The target is an archaeal DUF1801 domain-containing protein: MLRRLRRTIQAAAPDAEEVLSYGMPAFRQRRILVYFAAFKDHCSLFVGSAGVRRQFSAELGPFMTGKGTARFTPDRPLPARLVTRIVKARVAEIAVRRAT

The starting design is a 94-residue minibinder: GYDELIEALKKYREEFKEYLNNPEVKKEDLIKKLEELIKKITSDSPEAKQIRLIARQLVKGLKNPEAEEEDLIFAMAFMIEYFGDLIVQFKAAQ

Predicted starting complex, target first:
Amino acid sequence: MLRRLRRTIQAAAPDAEEVLSYGMPAFRQRRILVYFAAFKDHCSLFVGSAGVRRQFSAELGPFMTGKGTARFTPDRPLPARLVTRIVKARVAEIAVRRAT
Amino acid sequence: GYDELIEALKKYREEFKEYLNNPEVKKEDLIKKLEELIKKITSDSPEAKQIRLIARQLVKGLKNPEAEEEDLIFAMAFMIEYFGDLIVQFKAAQ
């Protein structure tokens, strides 16, 4: 499950590096794009950006368990296109912040 | 048993949820809460040691002057998920 997530993120942000931040897996391209983790019964994608959460709120809604956390399982995976769009939106957000 | 640990995890998990939904929470507030948690969970069990390690790593990251709101949101959201997972596991082990 996390293998597909990693592939999707790497394709969406080819310059990103998988790192440990706070001891937890994340992808970083200048700043953190997303964090992710596996738990006993599910995996989580942590989307910290308020702007990205607002932009994708309708699509994330079925997966959200609270502010910033999208849970997924093999039976209900996060769509690869959604993950791609979230990652690309975060990359663009980081680029805009730097320019200003 | 795990009863005392489970109750502590439930308490802090609810506090992290309250923090996550409160826009006035600053990183210093979360740091203070995490440091309190580290002092409260004193067992030498592997589970307690891991909880303290993760909390210390979050404190270190949040004390970084470059830490942003996204890092604060991640820290609270992660602790909520982590403690929820631990509570389920510890109840199953009883």

The site is a patch of target strands carrying Met24, Tyr35, Phe39 and Phe46, bordered by loop residues such as Tyr22, Arg31 and Lys40 and by the helical Arg90 and Arg97. The binder lays its fourth helix across this patch, with its third helix beside target Tyr22 and Met24. All the structures and binding outcomes here are computed, not measured.

## Round 1: Ile73Val

Ile73Val, in the binder's fourth helix, has a neutral influence on predicted binding. The isoleucine rests against target Gly48 and Lys67, while valine, a carbon shorter, reaches only Gly48. That touch on Lys67 seems to be worth little. The starting design remains the current lead.

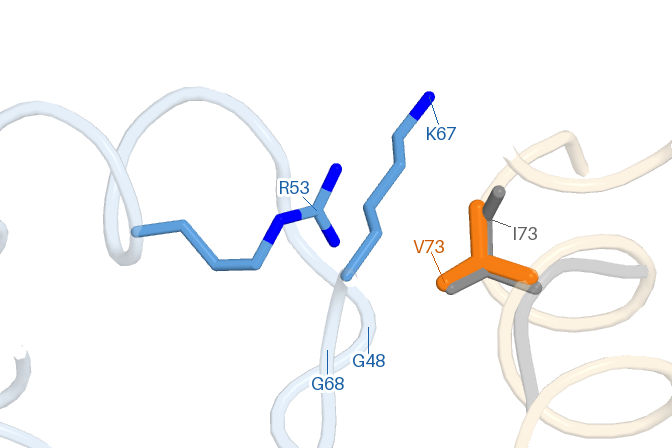
Ile73Val near target Gly48 and Lys67, with the old side chain gray, the new one orange and target residues blue. Each close-up shows one of several predicted models, with close polar atoms joined by dashes; the description keeps to bonds found in a majority of the models.

## Round 2: Glu70Leu

Glu70Leu, applied to this binder, is predicted to yield a far looser complex. Early in the fourth helix, the glutamate lies against target Gly48 and Ser49 and forms salt bridges with Arg90 and Arg97. Leucine gives no reliable pose, so its contacts can't be read, but those arginines probably need an acidic partner. Glu70 stays.

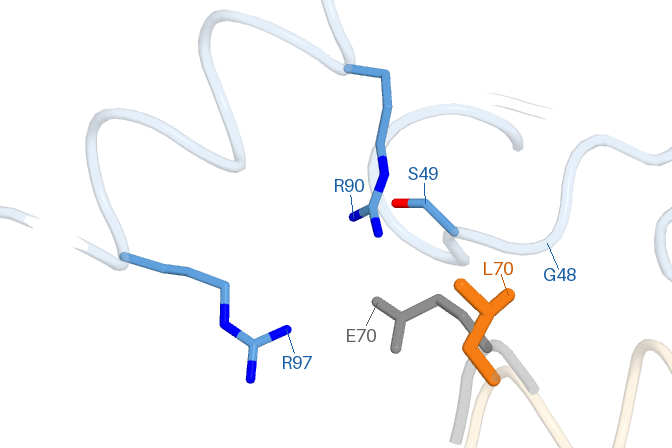
Glu70Leu with target Gly48, Ser49, Arg90 and Arg97.

## Round 3: Glu81Lys

Glu81Lys versus the current lead: stronger predicted binding. From the middle of the fourth helix, the glutamate touches target Phe39, Phe46 and Thr69, hydrogen-bonds to His42 and Ser44, and pairs with Arg71. Lysine meets only target Gly66 and Thr69.

The binder also shifts. Its Gln50 and Ile54 reach target Gly23, its Leu72 replaces Leu58 against target Tyr22, and its Arg13 is no longer near the like charge of target Arg71. The gain may owe more to this reseating than to the lysine's own contacts. Glu81Lys is carried forward.

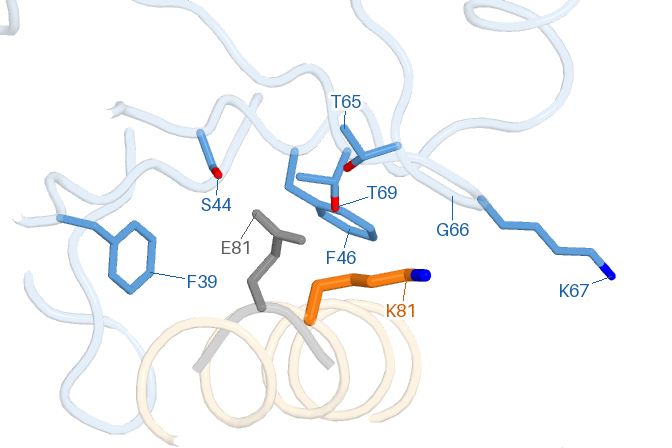
Glu81Lys with target Phe39, Ser44, Phe46, Gly66 and Thr69.

## Round 4: Tyr82Leu

The predicted consequence of Tyr82Leu is greatly weakened binding. This fourth-helix tyrosine covers target Met24, Ala37 and Phe39. Leucine misses Ala37, and the hydrogen bonds from binder Asp85 to target His42 and from binder Gln89 to the target's Lys40 backbone disappear. A branched aliphatic group apparently can't stand in for the broad ring, and the change is dropped.

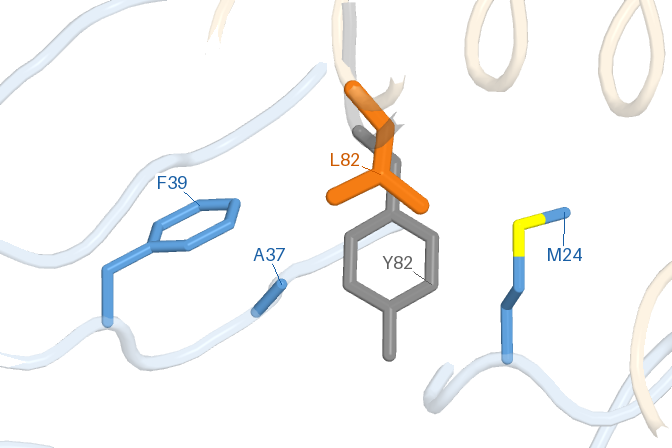
Tyr82Leu with target Met24, Ala37 and Phe39.

## Round 5: Asp85Asn

Asp85Asn, a turn further along the helix, favors binding in the prediction. The amide stays against target Phe39 but gives up the aspartate's hydrogen bond and packing with His42. Elsewhere, binder Asp71 gains a hydrogen bond to the backbone of target Ile32, while binder Gln50 loses its bond to target Gly23. A neutral group may be cheaper to desolvate beside an aromatic ring than a carboxylate. The current lead now carries Lys81 and Asn85.

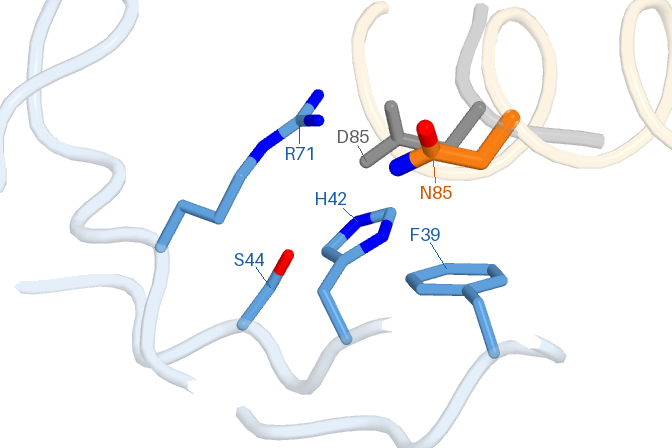
Asp85Asn with target Phe39, His42, Ser44 and Arg71.

## Round 6: Tyr82Leu alongside Asn85

Tyr82Leu, applied to this new lead, again yields a far looser binder by computation. Leucine keeps target Met24 and Phe39 and loses Ala37, this time with no contacts lost elsewhere. That points to the tyrosine's own fit as what matters, and it is retained.

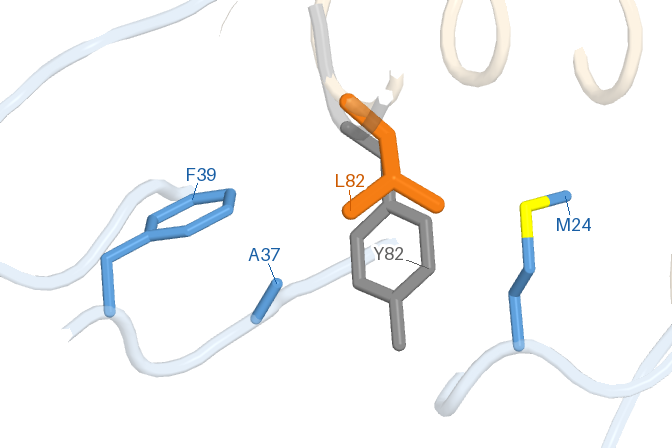
Tyr82Leu beside target Met24, Ala37 and Phe39.

## Round 7: Ala67Leu

Against the current lead, Ala67Leu is predicted to be much weaker. The position lies in the loop before the fourth helix, and either residue only grazes target Tyr22. The differences are nearby: binder Glu68 and Glu70 lose their salt bridges to target Arg31 and Arg90, respectively, and binder Asp71 trades the target's Ile32 backbone for Arg31. Binder Leu58 and Met79 move onto target Tyr22. Extra bulk may disturb the loop, though the direct contacts don't explain the penalty. Ala67 stays.

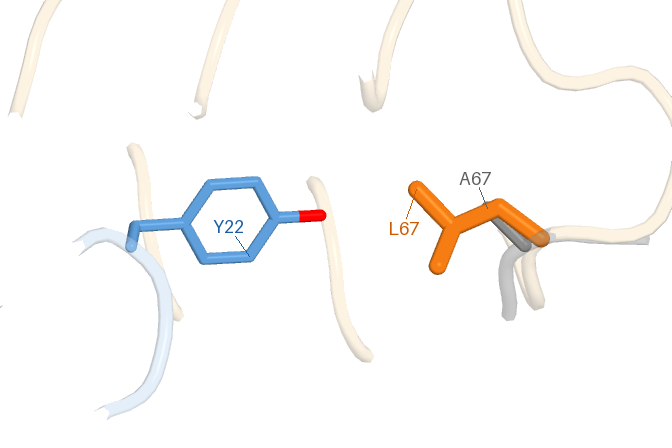
Ala67Leu with target Tyr22.

## Round 8: Phe74Glu

The modelled consequence of Phe74Glu is preserved binding. The ring, on the fourth helix, lies against target Ile32, Phe46, Gly48 and Arg90, whereas glutamate touches only Gly48. The basic surroundings may compensate for the lost packing, but the contacts leave this tolerance unexplained. The salt bridges and hydrogen bond lost with Ala67Leu go here too, so their loss alone is unlikely to explain that earlier result. The current lead keeps Phe74.

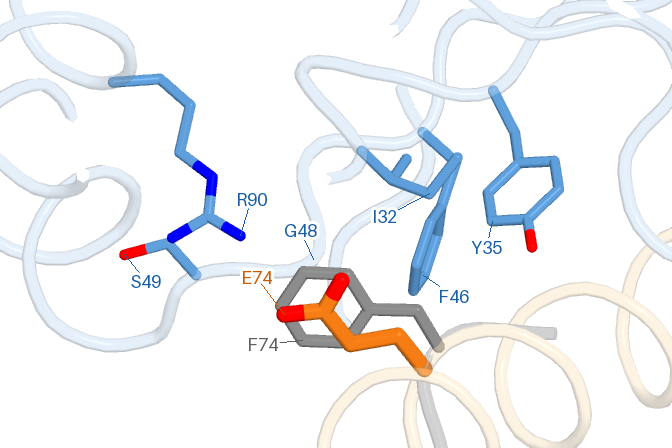
Phe74Glu with target Ile32, Tyr35, Phe46, Gly48 and Arg90.

## Round 9: Tyr82Ala

Tyr82Ala, within the binding helix, is computed to disfavor binding. Alanine retains target Phe39 but leaves Met24 and Ala37, while binder Phe74 picks up target Tyr35. The penalty is smaller than leucine's, so it doesn't simply track lost bulk. The site seems to suit tyrosine's particular shape, and Tyr82 remains.

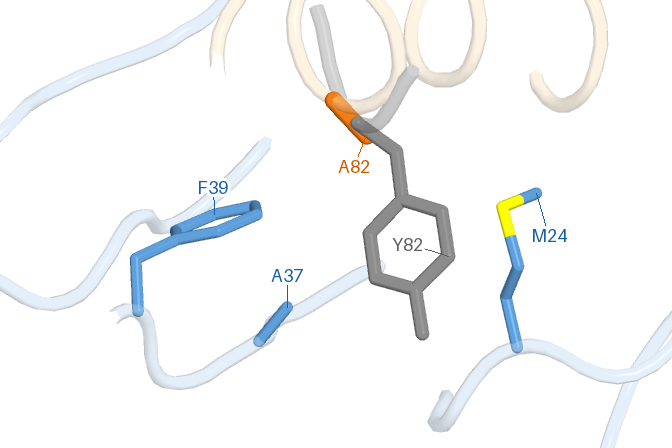
Tyr82Ala with target Met24, Ala37 and Phe39.

## Round 10: Asn85Tyr

Asn85Tyr yields what is expected to be a far looser binder. Tyrosine keeps target Phe39, adds His42 and hydrogen-bonds to Asp41. However, binder Lys81 comes off target Thr69, and binder Gln89 loses both target Phe39 and its bond to the Lys40 backbone. The large ring appears to make its contacts at its neighbors' expense, and it is not kept.

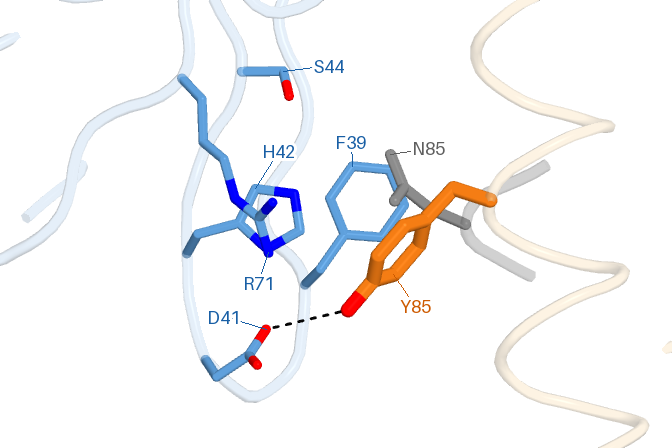
Asn85Tyr with target Phe39, Asp41 and His42.

## Round 11: Met79Tyr

Met79Tyr versus the current lead: far weaker in the model. Both residues reach from the fourth helix to target Met24, and tyrosine adds a hydrogen bond to the backbone of target Tyr22. But the pose moves, parting binder Ile54 from target Gly23 and breaking the polar links from binder Glu70 and Asp71 to target Arg90 and Ile32. The rigid ring probably fits only by displacing the binder, so the flexible methionine stays.

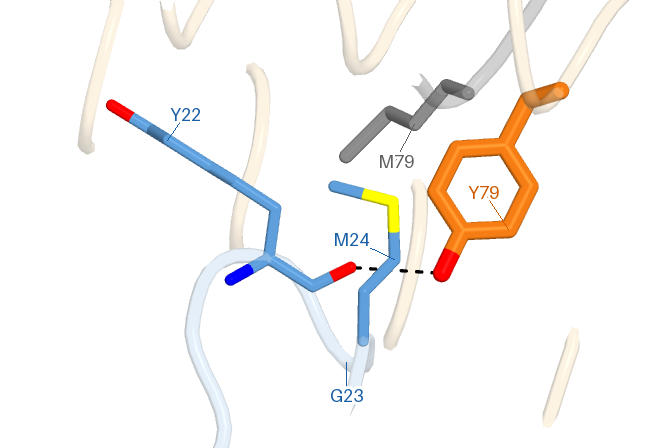
Met79Tyr with target Tyr22, Gly23 and Met24.

## Round 12: Phe78Met

The computed consequence of Phe78Met is sharply weakened binding. At the center of the binding helix, phenylalanine sits among target Met24, Tyr35, Phe36 and Phe46. Methionine keeps all but Phe36, and binder Asp71 and Phe74 come away from target Ile32 and Arg90, respectively. This aromatic cluster likely prefers a flat, rigid partner to a flexible chain, even a hydrophobic one. Phe78 is retained.

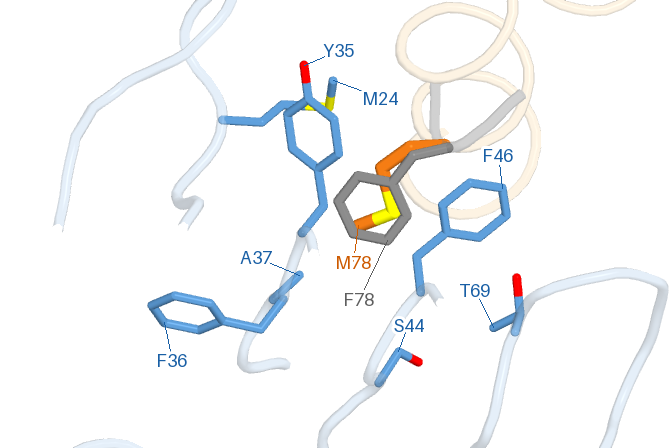
Phe78Met with target Met24, Tyr35, Phe36 and Phe46.

## Round 13: Asn85His

Asn85His, in the binding region, strongly disfavors predicted binding. Histidine adds packing against target His42 while keeping Phe39, but binder Lys81 loses target Thr69, binder Gln89 no longer rests on target Lys40, and binder Glu68 loses its salt bridge to target Arg31. As with tyrosine, a ring here seems to unsettle the neighbors. The current lead is unchanged.

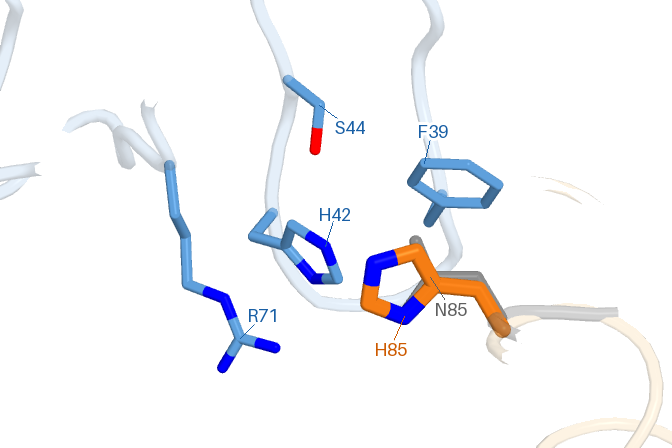
Asn85His with target Phe39, His42, Ser44 and Arg71.

## Round 14: Asn85Val

Asn85Val, applied to the current lead, yields a looser binder in the prediction. Valine touches target Phe39 and His42, while binder Gln89 loses its hold on target Phe39 and Lys40. Being uncharged is evidently not enough here: valine lacks the polar amide, and its beta branch generally sits poorly in a helix. Asn85 stays.

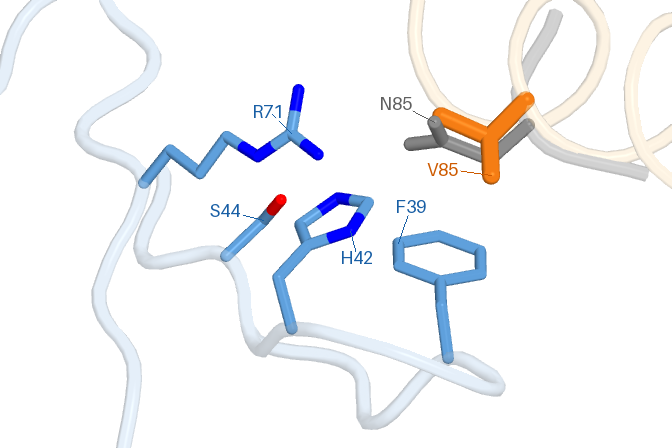
Asn85Val with target Phe39, His42, Ser44 and Arg71.

## Round 15: Lys81Asp

Set against the current lead, Lys81Asp is predicted to be stronger. Lysine here lies against target Thr69 and hydrogen-bonds to the backbone of Thr65, whereas aspartate both touches Thr69 and hydrogen-bonds to it. Binder Gln50 regains target Gly23, although binder Asp71 loses its bond to target Ile32 and binder Ala75 leaves target Tyr35.

Since lysine improves on glutamate and aspartate on lysine, charge alone can't be the explanation. Length and hydrogen-bond geometry are more plausible. Lys81Asp is carried forward.

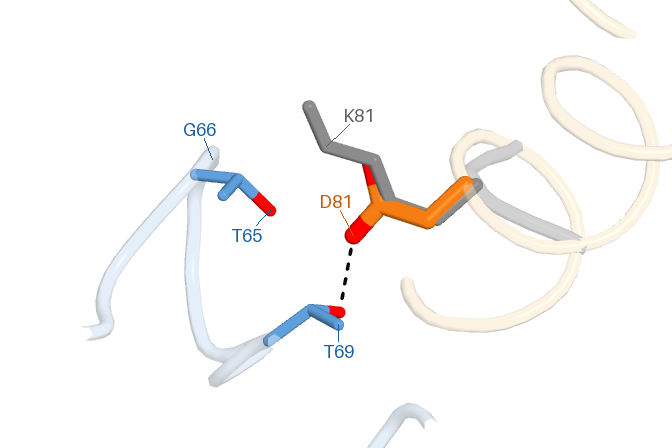
Lys81Asp with target Thr65, Gly66 and Thr69.

## Round 16: Ile54Phe

The expected consequence of Ile54Phe is preserved binding. From the third helix, isoleucine touches target Gly23, and phenylalanine extends to Met24 as well. Binder Phe74 and Phe78 gain some packing, but binder Gln50 loses its hydrogen bond to the target's Gly23 backbone. These effects may cancel, and Ile54 stays.

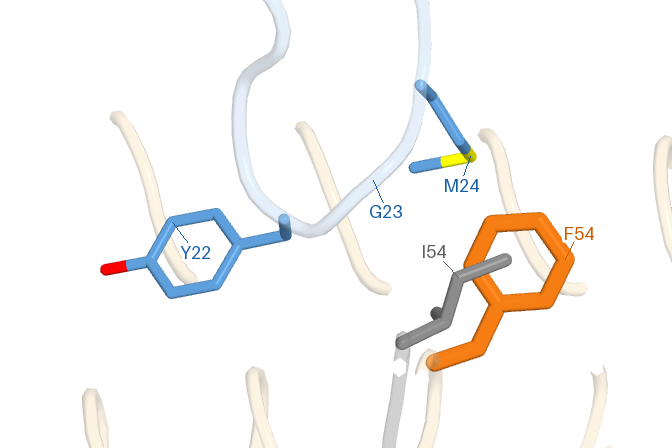
Ile54Phe with target Tyr22, Gly23 and Met24.

## The final design

The best design overall comes from round 15: GYDELIEALKKYREEFKEYLNNPEVKKEDLIKKLEELIKKITSDSPEAKQIRLIARQLVKGLKNPEAEEEDLIFAMAFMIDYFGNLIVQFKAAQ

It differs from the start by Glu81Asp and Asp85Asn, and is predicted to bind far better, with a confidently modelled interface. In this complex, binder Asn85 hydrogen-bonds to target His42, and binder Glu70 pairs with target Arg31 as well as Arg90 and Arg97.

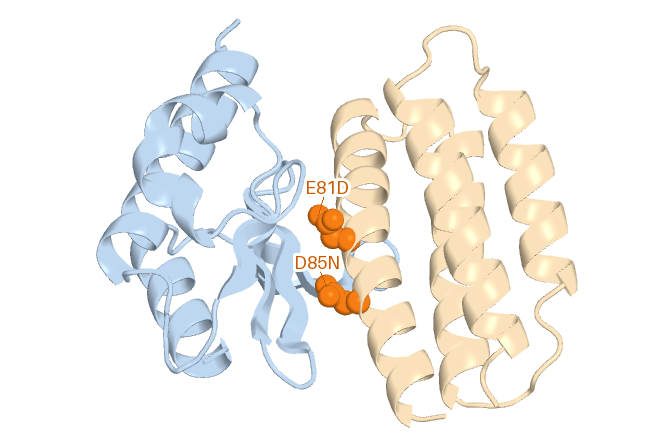
The whole final complex, with the target pale blue, the binder pale orange and the changed side chains, Asp81 and Asn85, as orange spheres.

## What this target wants

The predictions favor a helix that lays aromatic rings on the target's strands: binder Phe78 among target Met24, Tyr35, Phe36 and Phe46, and binder Tyr82 over target Met24, Ala37 and Phe39, with a flexible Met79 next to them on the helix. Around that core they favor an acid at binder position 70 facing the target's arginines, a short hydrogen-bonding aspartate at 81 for target Thr69, and a small neutral amide at 85 beside target Phe39 and His42.

Binder positions 54, 73 and 74 tolerate the changes tried, without gain. The things to avoid in the binder are replacing the rings at 78 and 82, making 70 hydrophobic, adding bulk at 67 or 79, and putting a ring or valine at 85. A side chain that gains contacts of its own can still lower predicted binding, so each change is best judged by how the whole helix sits.